Designing a nanobody against the helices of FliJ

The surface this nanobody covers is formed by two helical stretches of the flagellar protein FliJ from Pseudochelatococcus. Leucines, alanines and a tryptophan lie there among charged and polar side chains.

Target sequence: MGDRLKKIERVVEVQRQLKRLTEWKLALLRRDEAGLRNAQQQLIGQLNDGSVHHGLFVGAMSRRLSRLSSEEEALRETGKALQARIVDESMRLKRTERLAQNMARDAEAHSERVGLERIVEAGVARKDDSLA

Starting nanobody: EVQLAESGGGLVEPGGSLRLSCAASGRTSSIHVMGWGRQAPGKQRELVATINRGGSTYYVDSVKGRFTISRDNAKNTVYLQMNSLKPEDTAVYYCNAMPYYNIDPLGDSWGQGTQVTVSS

A model of the two together, with the target as the first chain:
């Protein structure tokens, strides 16, 4: 009766939770990406204001800036992949939701037909009794 | 493969405190973000607090000022100090570990969860 519908509705819920978790991962990654960008801007500002007068210190800051830039680029590429996954998960979820809706509508239509058949059968039986 | 071991849940009165711990083992070198999610009965799981390898933290608004996340990178352990607990904090709390470059959902690790119950 409703076993398949219950299973599909459970799949819908699992797919919703998976999509939410992927969205949270992207949001956290975006926060980390922004932090790396801010750190780079702070280092660039320190290099530009002339407060750094020693070559070894400038070298260390340049190496740190290069590492931050590389890390930011890696996060940006991962973010593109996560966003593409969210699109895929959204499409899969919409298909499963439509299946669940169609199955629920079919179950409702069946229940209405069974109910009408019982009303007709009760009417026939009542008519037979009254002829007696 | 990362295994997460949670501890510290329990029953506490409103206004009380609990400290959750989560130790990571296995392939921990790829872990960049660790944190905690929670799921109350009949509700969707929500992210509560995270901390990255560099120590930057994020909190959901409902716990700011009450919860503090910290991390011991040498032990691959994350802690959640929960103060001023409210009944609405009642949930199963899940430890989470996220790799930096892994988009595979199976690459994210979640613990089995620990029950936190706040009631009088």
């Amino acid at each position: 009766m409703g076993d398949r519908l219950k299973k599909i509705e459970r799949v819908v819920e699992v797919q919703r939770q998976l999509k939410r978790l992927t969205e949270w991962k992207l949001a956290l990654l975006r926060r980390d990406e922004a932090g790396l960008r801010n750190a780079q801007q702070q280092l660039i500002g320190q290099l530009n204001d002339g407060s750094v007068h020693h070559g070894l210190f400038v070298g260390a800051m340049s190496r740190r800036l290069s590492r931050l830039s590389s890390e930011e680029e890696a996060l940006r590429e991962t973010g593109k992949a996560l966003q593409a996954r969210i699109v895929d998960e959204s499409m899969r979820l919409k298909r499963t939701e439509r299946l669940a809706q169609n199955m629920a509508r079919d179950a409702e239509a069946h229940s209405e037909r069974v109910g009408l058949e019982r009303i007709v059968e009760a009417g026939v039986a009542r008519k037979d009794d009254s002829l007696a | 493969e990362v295994q997460l071991a949670e501890s510290g849940g329990g029953l506490v009165e409103p206004g009380g405190s609990l400290r959750l711990s989560c130790a990571a083992s296995g392939r921990t070198s790829s872990i960049h973000v660790m944190g905690w999610g929670r799921q109350a009965p009949g509700k969707q799981r929500e992210l509560v607090a995270t901390i990255n390898r560099g120590g930057s933290t994020y909190y959901v608004d409902s716990v700011k000022g009450r919860f503090t996340i910290s991390r011991d990178n040498a032990k691959n352990t994350v802690y959640l100090q929960m103060n001023s607990l409210k009944p609405e904090d009642t949930a199963v709390y899940y430890c989470n570990a996220m790799p930096y470059y892994n988009i595979d959902p199976l690459g994210d690790s979640w613990g089995q969860g620990t029950q936190v119950t706040v009631s009088s």

Residues are numbered sequentially along each chain, not by an antibody scheme. All structures and changes in binding here are predictions, not measurements. Each mutant is made from and compared with the template, meaning the best design so far.

What happens when the binder's CDR2 takes Thr50 to Gly and Tyr58 to Arg? Predicted binding is reduced. Neither the starting design nor the mutant can be placed reliably on FliJ, so contacts offer no explanation.

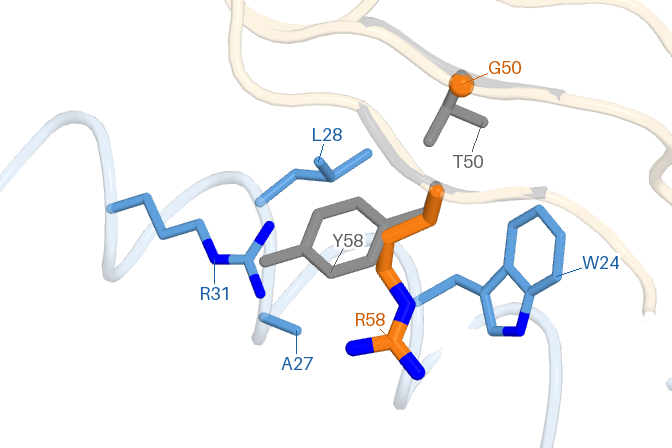
Thr50 to Gly and Tyr58 to Arg are overlaid near target Trp24, Ala27, Leu28 and Arg31, with old side chains gray, new ones orange and target residues blue. Each close-up shows one of several predicted models, with close polar atoms joined by dashes; some don't hold up in repeat predictions, and the text doesn't count them.

Does Asn102 to Asp, in CDR3, make a difference? Predicted binding is essentially unchanged, and the template stays. The substitution adds negative charge to a similar shape, and the pose remains uncertain.

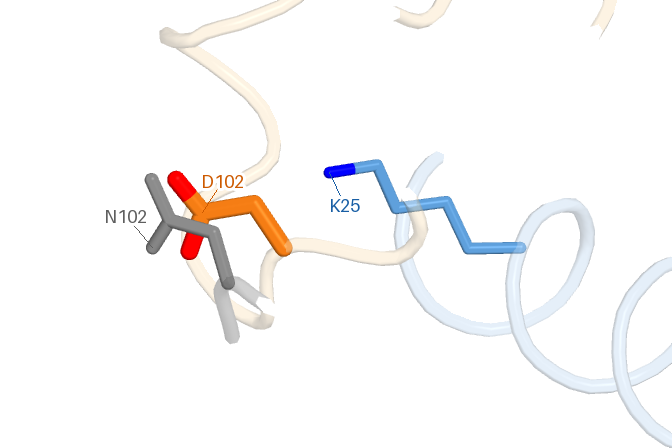
Asn102 to Asp is shown beside target Lys25.

How does Met98 to Gly, also in CDR3, fare? It ranks worse. Glycine removes a hydrophobic side chain and may loosen the loop, though there is no dependable pose to check this against.

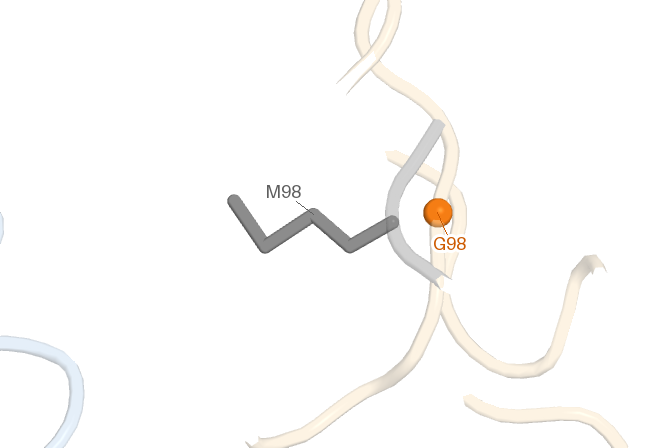
Met98 to Gly is shown in overlay, with no target residue close enough to draw.

What follows from Ile103 to Asp in the same loop? Predicted binding is reduced. A charged group may be a poor replacement for a hydrophobic one here, but the binder's placement is still unresolved.

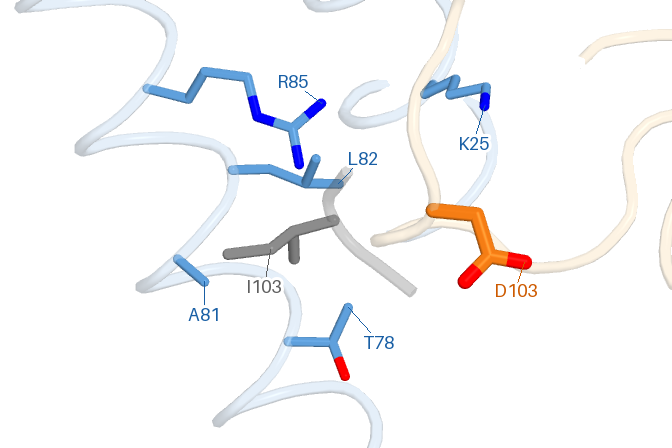
Ile103 to Asp is shown with target Lys25, Thr78, Ala81, Leu82 and Arg85.

What if Asn52 to Tyr in CDR2 accompanies Tyr100 to Phe in CDR3? The mutant ranks worse. One site gains a ring and the other loses a hydroxyl, and with no trustworthy pose the cause stays open.

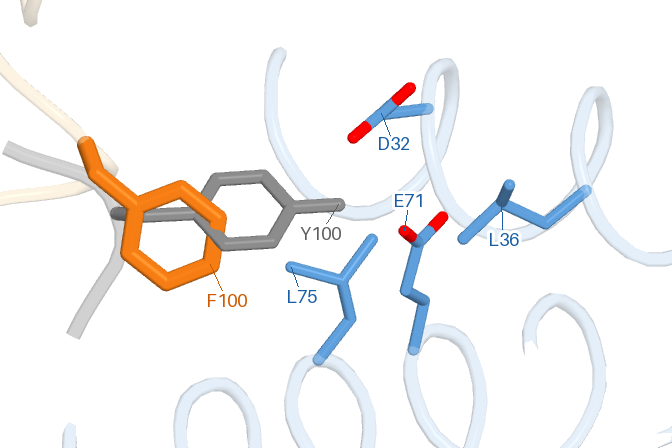
Tyr100 to Phe is shown with target Asp32, Leu36, Glu71 and Leu75.

How do Tyr100 to Ile and Asp104 to Ser act together in CDR3? They reduce predicted binding, leaving the starting design as the template. An aromatic ring and a negative charge are both lost, again with no reliable contacts to interpret.

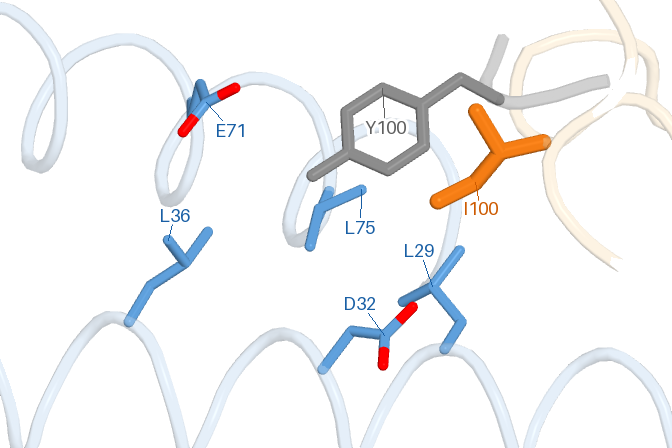
Tyr100 to Ile appears near target Leu29, Asp32, Leu36, Glu71 and Leu75.

What comes of pairing Tyr58 to Arg with Asp104 to Asn? Predicted binding is greatly improved, and this mutant becomes the template. A defined pose emerges, with Arg58 lying against target Trp24, Ala27 and Leu28 while Asn104 just grazes target Arg85. Arginine's long side chain can cover such nonpolar groups, but the credit cannot be divided, and Arg58 also appears in the lower-ranked Gly50 mutant.

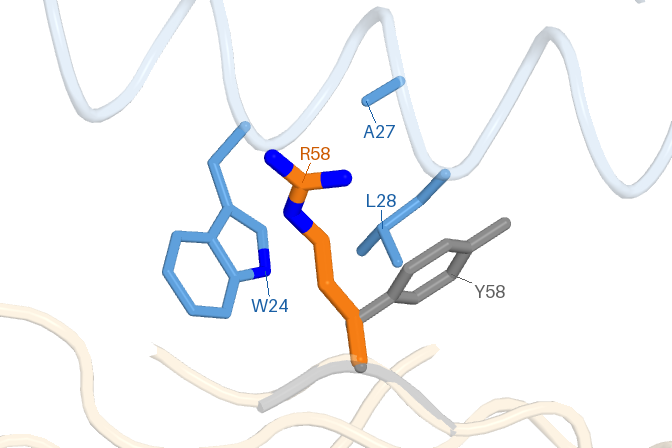
Tyr58 to Arg is overlaid beside target Trp24, Ala27 and Leu28.

What does reverting Arg58 to Tyr do alongside Ile103 to Val? The pair ranks worse, and the pose moves. Tyr58 meets target Leu28 and Arg31 but not Trp24. Whereas Ile103 touches target Ala81 and Leu82 and hydrogen-bonds through its backbone to Arg85, the shorter valine keeps only Leu82. Binder Gln44 gains a bond to target Arg20 as Thr50 loses its bond to Trp24, so the cost may be spread across the interface.

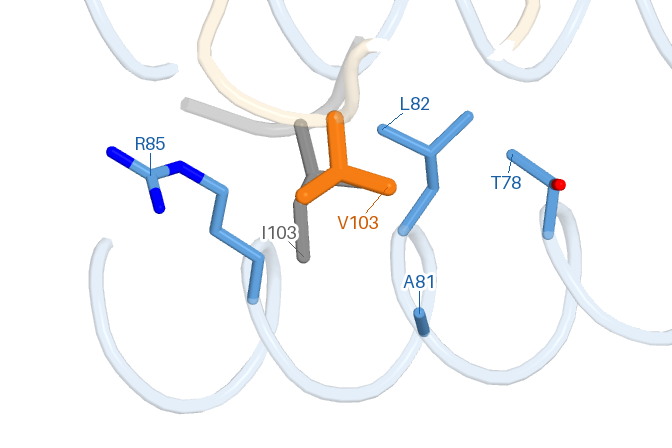
Ile103 to Val is shown with target Thr78, Ala81, Leu82 and Arg85.

How does the template respond to Tyr101 to Arg with Asn104 to His in CDR3? Predicted binding is sharply reduced, and the binder no longer has a reliable placement. In the template, Tyr101 rests on target Leu28, Leu29, Asp32 and Leu75, hydrogen-bonding to Asp32 and the Leu28 backbone. A charge may suit those leucines poorly, although histidine near target Arg85 could also be responsible.

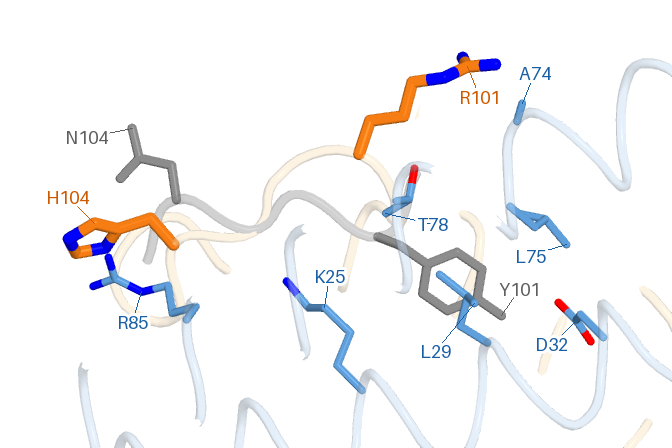
Tyr101 to Arg and Asn104 to His appear with target residues including Leu29, Asp32, Leu75 and Arg85.

What about Tyr101 to Ala alone? Predicted binding is about unchanged, and the template keeps its tyrosine. Alanine makes no lasting contact, and binder His32 loses a bond to target Asp32. However, binder Tyr100 now touches target Leu28 and bonds to its backbone, and the Pro99 backbone bonds to target Lys25. These neighbours seem to compensate for the missing ring.

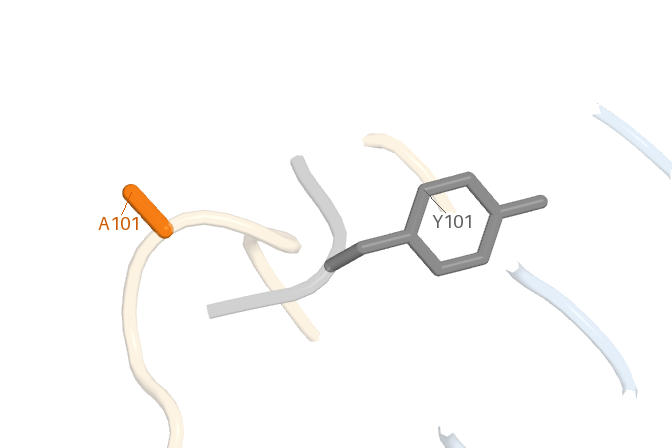
Tyr101 to Ala is shown in overlay, with no target residue within drawing range.

Where does Pro99 to Asn, in CDR3, rank? It ranks far better and becomes the template. Proline has no consistent contact, whereas the Asn99 backbone hydrogen-bonds to target Lys25. Binder Met98 and Tyr100 engage target Leu28 as Tyr101 leaves Leu28 and Leu29. Removing proline's rigid ring may let the loop settle more favorably, even though binder Arg58 comes near the like-charged target Arg31.

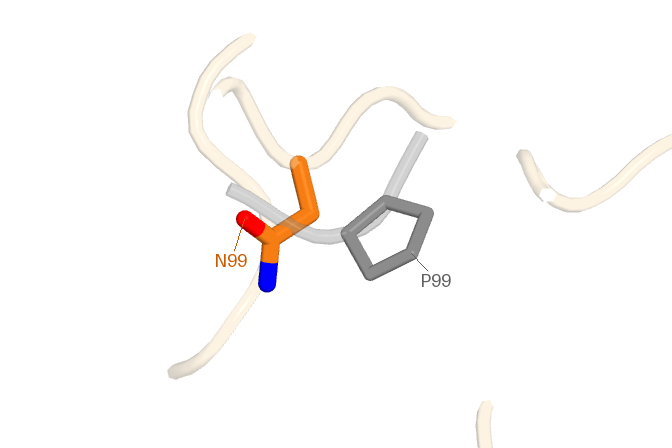
Pro99 to Asn is shown with no target residue near enough to include.

What is the effect of Tyr101 to Met on this template? Predicted binding is reduced. Tyr101 now lies against target Ala74, Leu75 and Thr78; methionine misses Leu75, and binder Ile103 loses its packing against target Arg85. The ring may fill this spot better, although alanine's tolerance in the previous template suggests that its value depends on the surrounding loop.

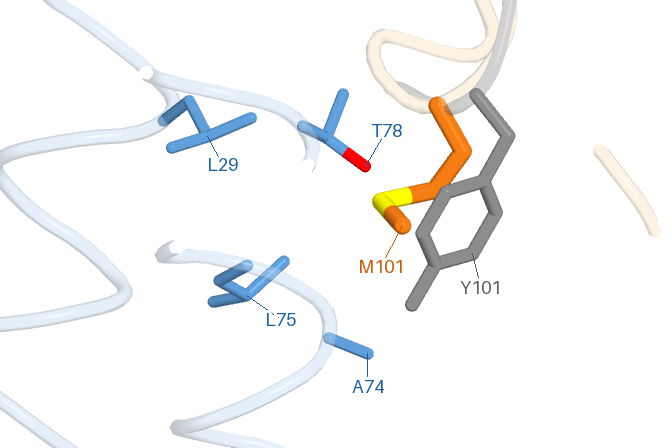
Tyr101 to Met is shown with target Leu29, Ala74, Leu75 and Thr78.

How does Thr50 to Val, in CDR2, turn out? It improves predicted binding and is carried forward. Both side chains sit against target Trp24 and Leu28, but valine trades the hydroxyl that bonds to Trp24 for a methyl group, which probably suits this nonpolar patch. Framework residues Glu46 and Leu47 gain contacts with target Gln17, while binder Ser56 and Thr57 lose their bonds to target Arg31.

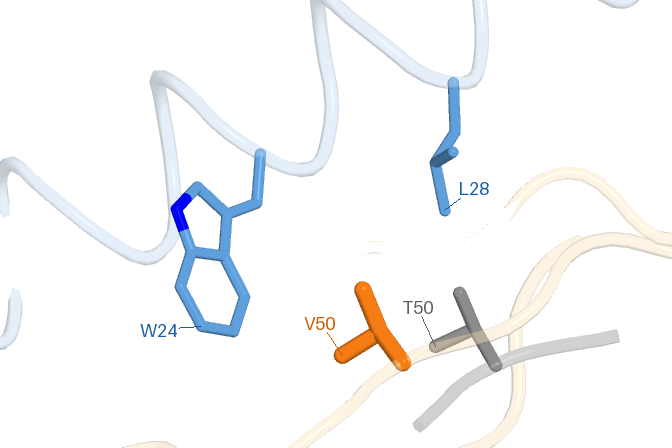
Thr50 to Val appears beside target Trp24 and Leu28.

What results from Val33 to Trp in CDR1 with Pro105 to Tyr in CDR3? The mutant ranks far worse. Trp33 keeps valine's contact with target Leu28 and adds Arg31 and a bond to Asp32. Tyr105 keeps proline's contacts with target Leu18 and Leu21 but loses Arg85. Framework packing against target Glu13, Val14 and Gln17 also disappears, suggesting that the added bulk disturbs how the binder sits.

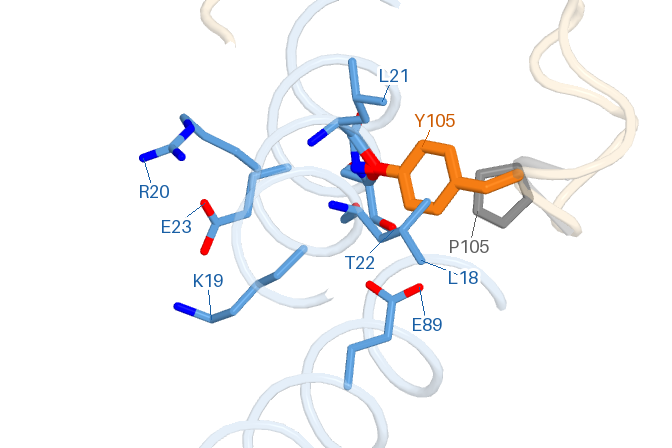
Pro105 to Tyr is shown with target residues including Leu18, Leu21, Thr22 and Glu89.

And what of Pro105 to Gly with Asp108 to Phe, both in CDR3? Predicted binding is greatly reduced. The binder changes position, and neither new residue holds a contact. Proline's packing against target Leu18, Leu21 and Arg85 is gone, as is the salt bridge from Asp108 to target Lys25. Either loss could account for the result.

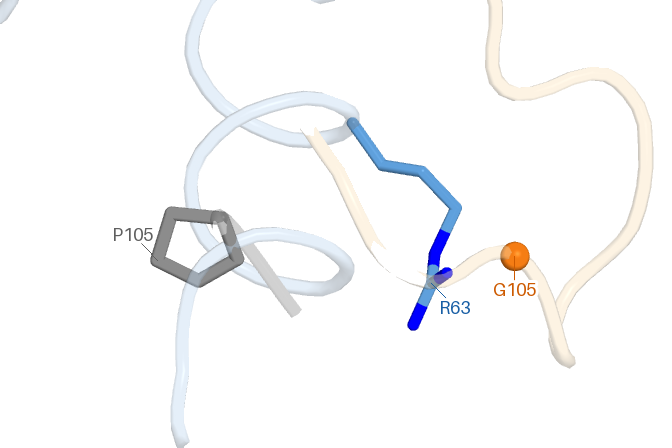
Pro105 to Gly is shown in overlay with target Arg63.

How does Asn52 to Tyr fare with Asp108 to Leu? This pair ranks far worse, with no dependable pose. In the template, Asn52 fits against target Leu28 and Asp32, hydrogen-bonding to Asp32 and the Leu28 backbone. Tyrosine may be too large there, and leucine cannot form the salt bridge to target Lys25, but their effects are not separated.

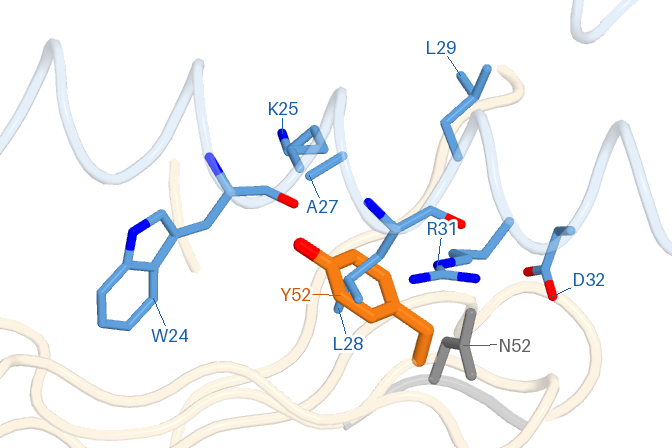
Asn52 to Tyr is laid onto the template's pose near target residues including Trp24, Leu28, Arg31 and Asp32.

What does Arg58 to Ile do? It leaves predicted binding roughly unchanged, so arginine stays. Isoleucine keeps the contact with target Trp24 and adds Leu28, while the binder's Thr57 backbone regains its bond to target Arg31. Packing therefore seems to matter more here than positive charge.

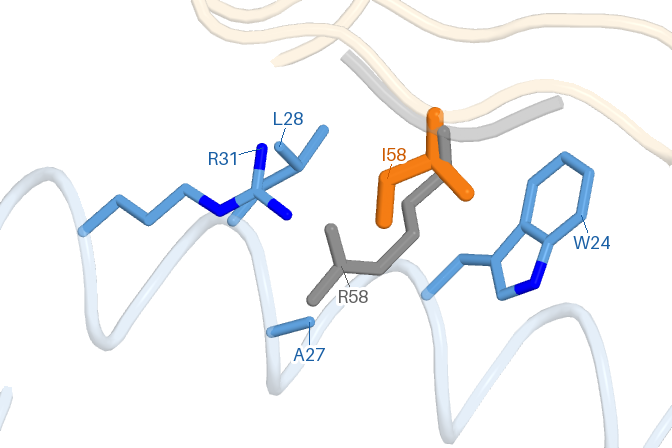
Arg58 to Ile is shown with target Trp24, Ala27, Leu28 and Arg31.

The best design overall carries Thr50 to Val, Tyr58 to Arg, Pro99 to Asn and Asp104 to Asn. It ranks far better than the start, and its interface is predicted with confidence.

Final nanobody: EVQLAESGGGLVEPGGSLRLSCAASGRTSSIHVMGWGRQAPGKQRELVAVINRGGSTRYVDSVKGRFTISRDNAKNTVYLQMNSLKPEDTAVYYCNAMNYYNINPLGDSWGQGTQVTVSS

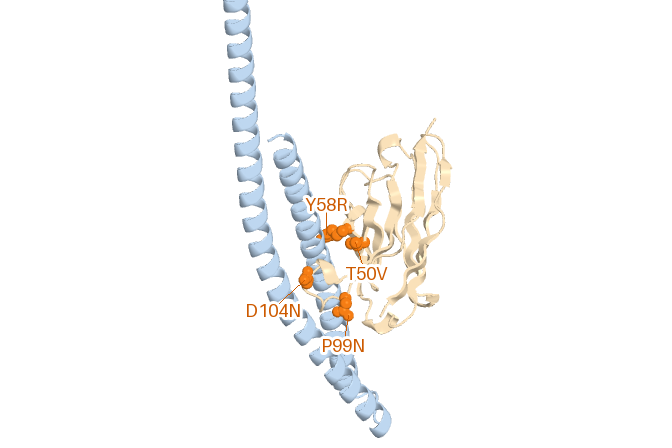
The whole complex shows FliJ in pale blue and the nanobody in pale orange, with side chains that differ from the start as orange spheres.

The predictions favor a binder that covers target Trp24 and Leu28 with compact nonpolar side chains, as Val33 and Val50 do, with either arginine or isoleucine at position 58. In CDR3, Met98 and Pro105 cover target Leu21, Tyr100 spans Leu28, Leu29 and Leu75, and Tyr101 and Ile103 lay aromatic and aliphatic surface along the second helical stretch. Framework residues extend the interface toward target Glu13 and Gln17.

Among polar contacts, the favored design keeps the small Asn52 and the aromatic Tyr100 bonded to target Asp32, and the acidic Asp108 paired with target Lys25. Asparagine is preferred to proline at binder position 99, probably for loop shape, since it has no steady contact in the final complex. The predictions argue against Gly98, Met101 and Asp103 in the binder. On the less certain evidence of paired substitutions, they also discourage bulky rings at positions 33 and 52 and replacing Tyr100, Pro105 or Asp108.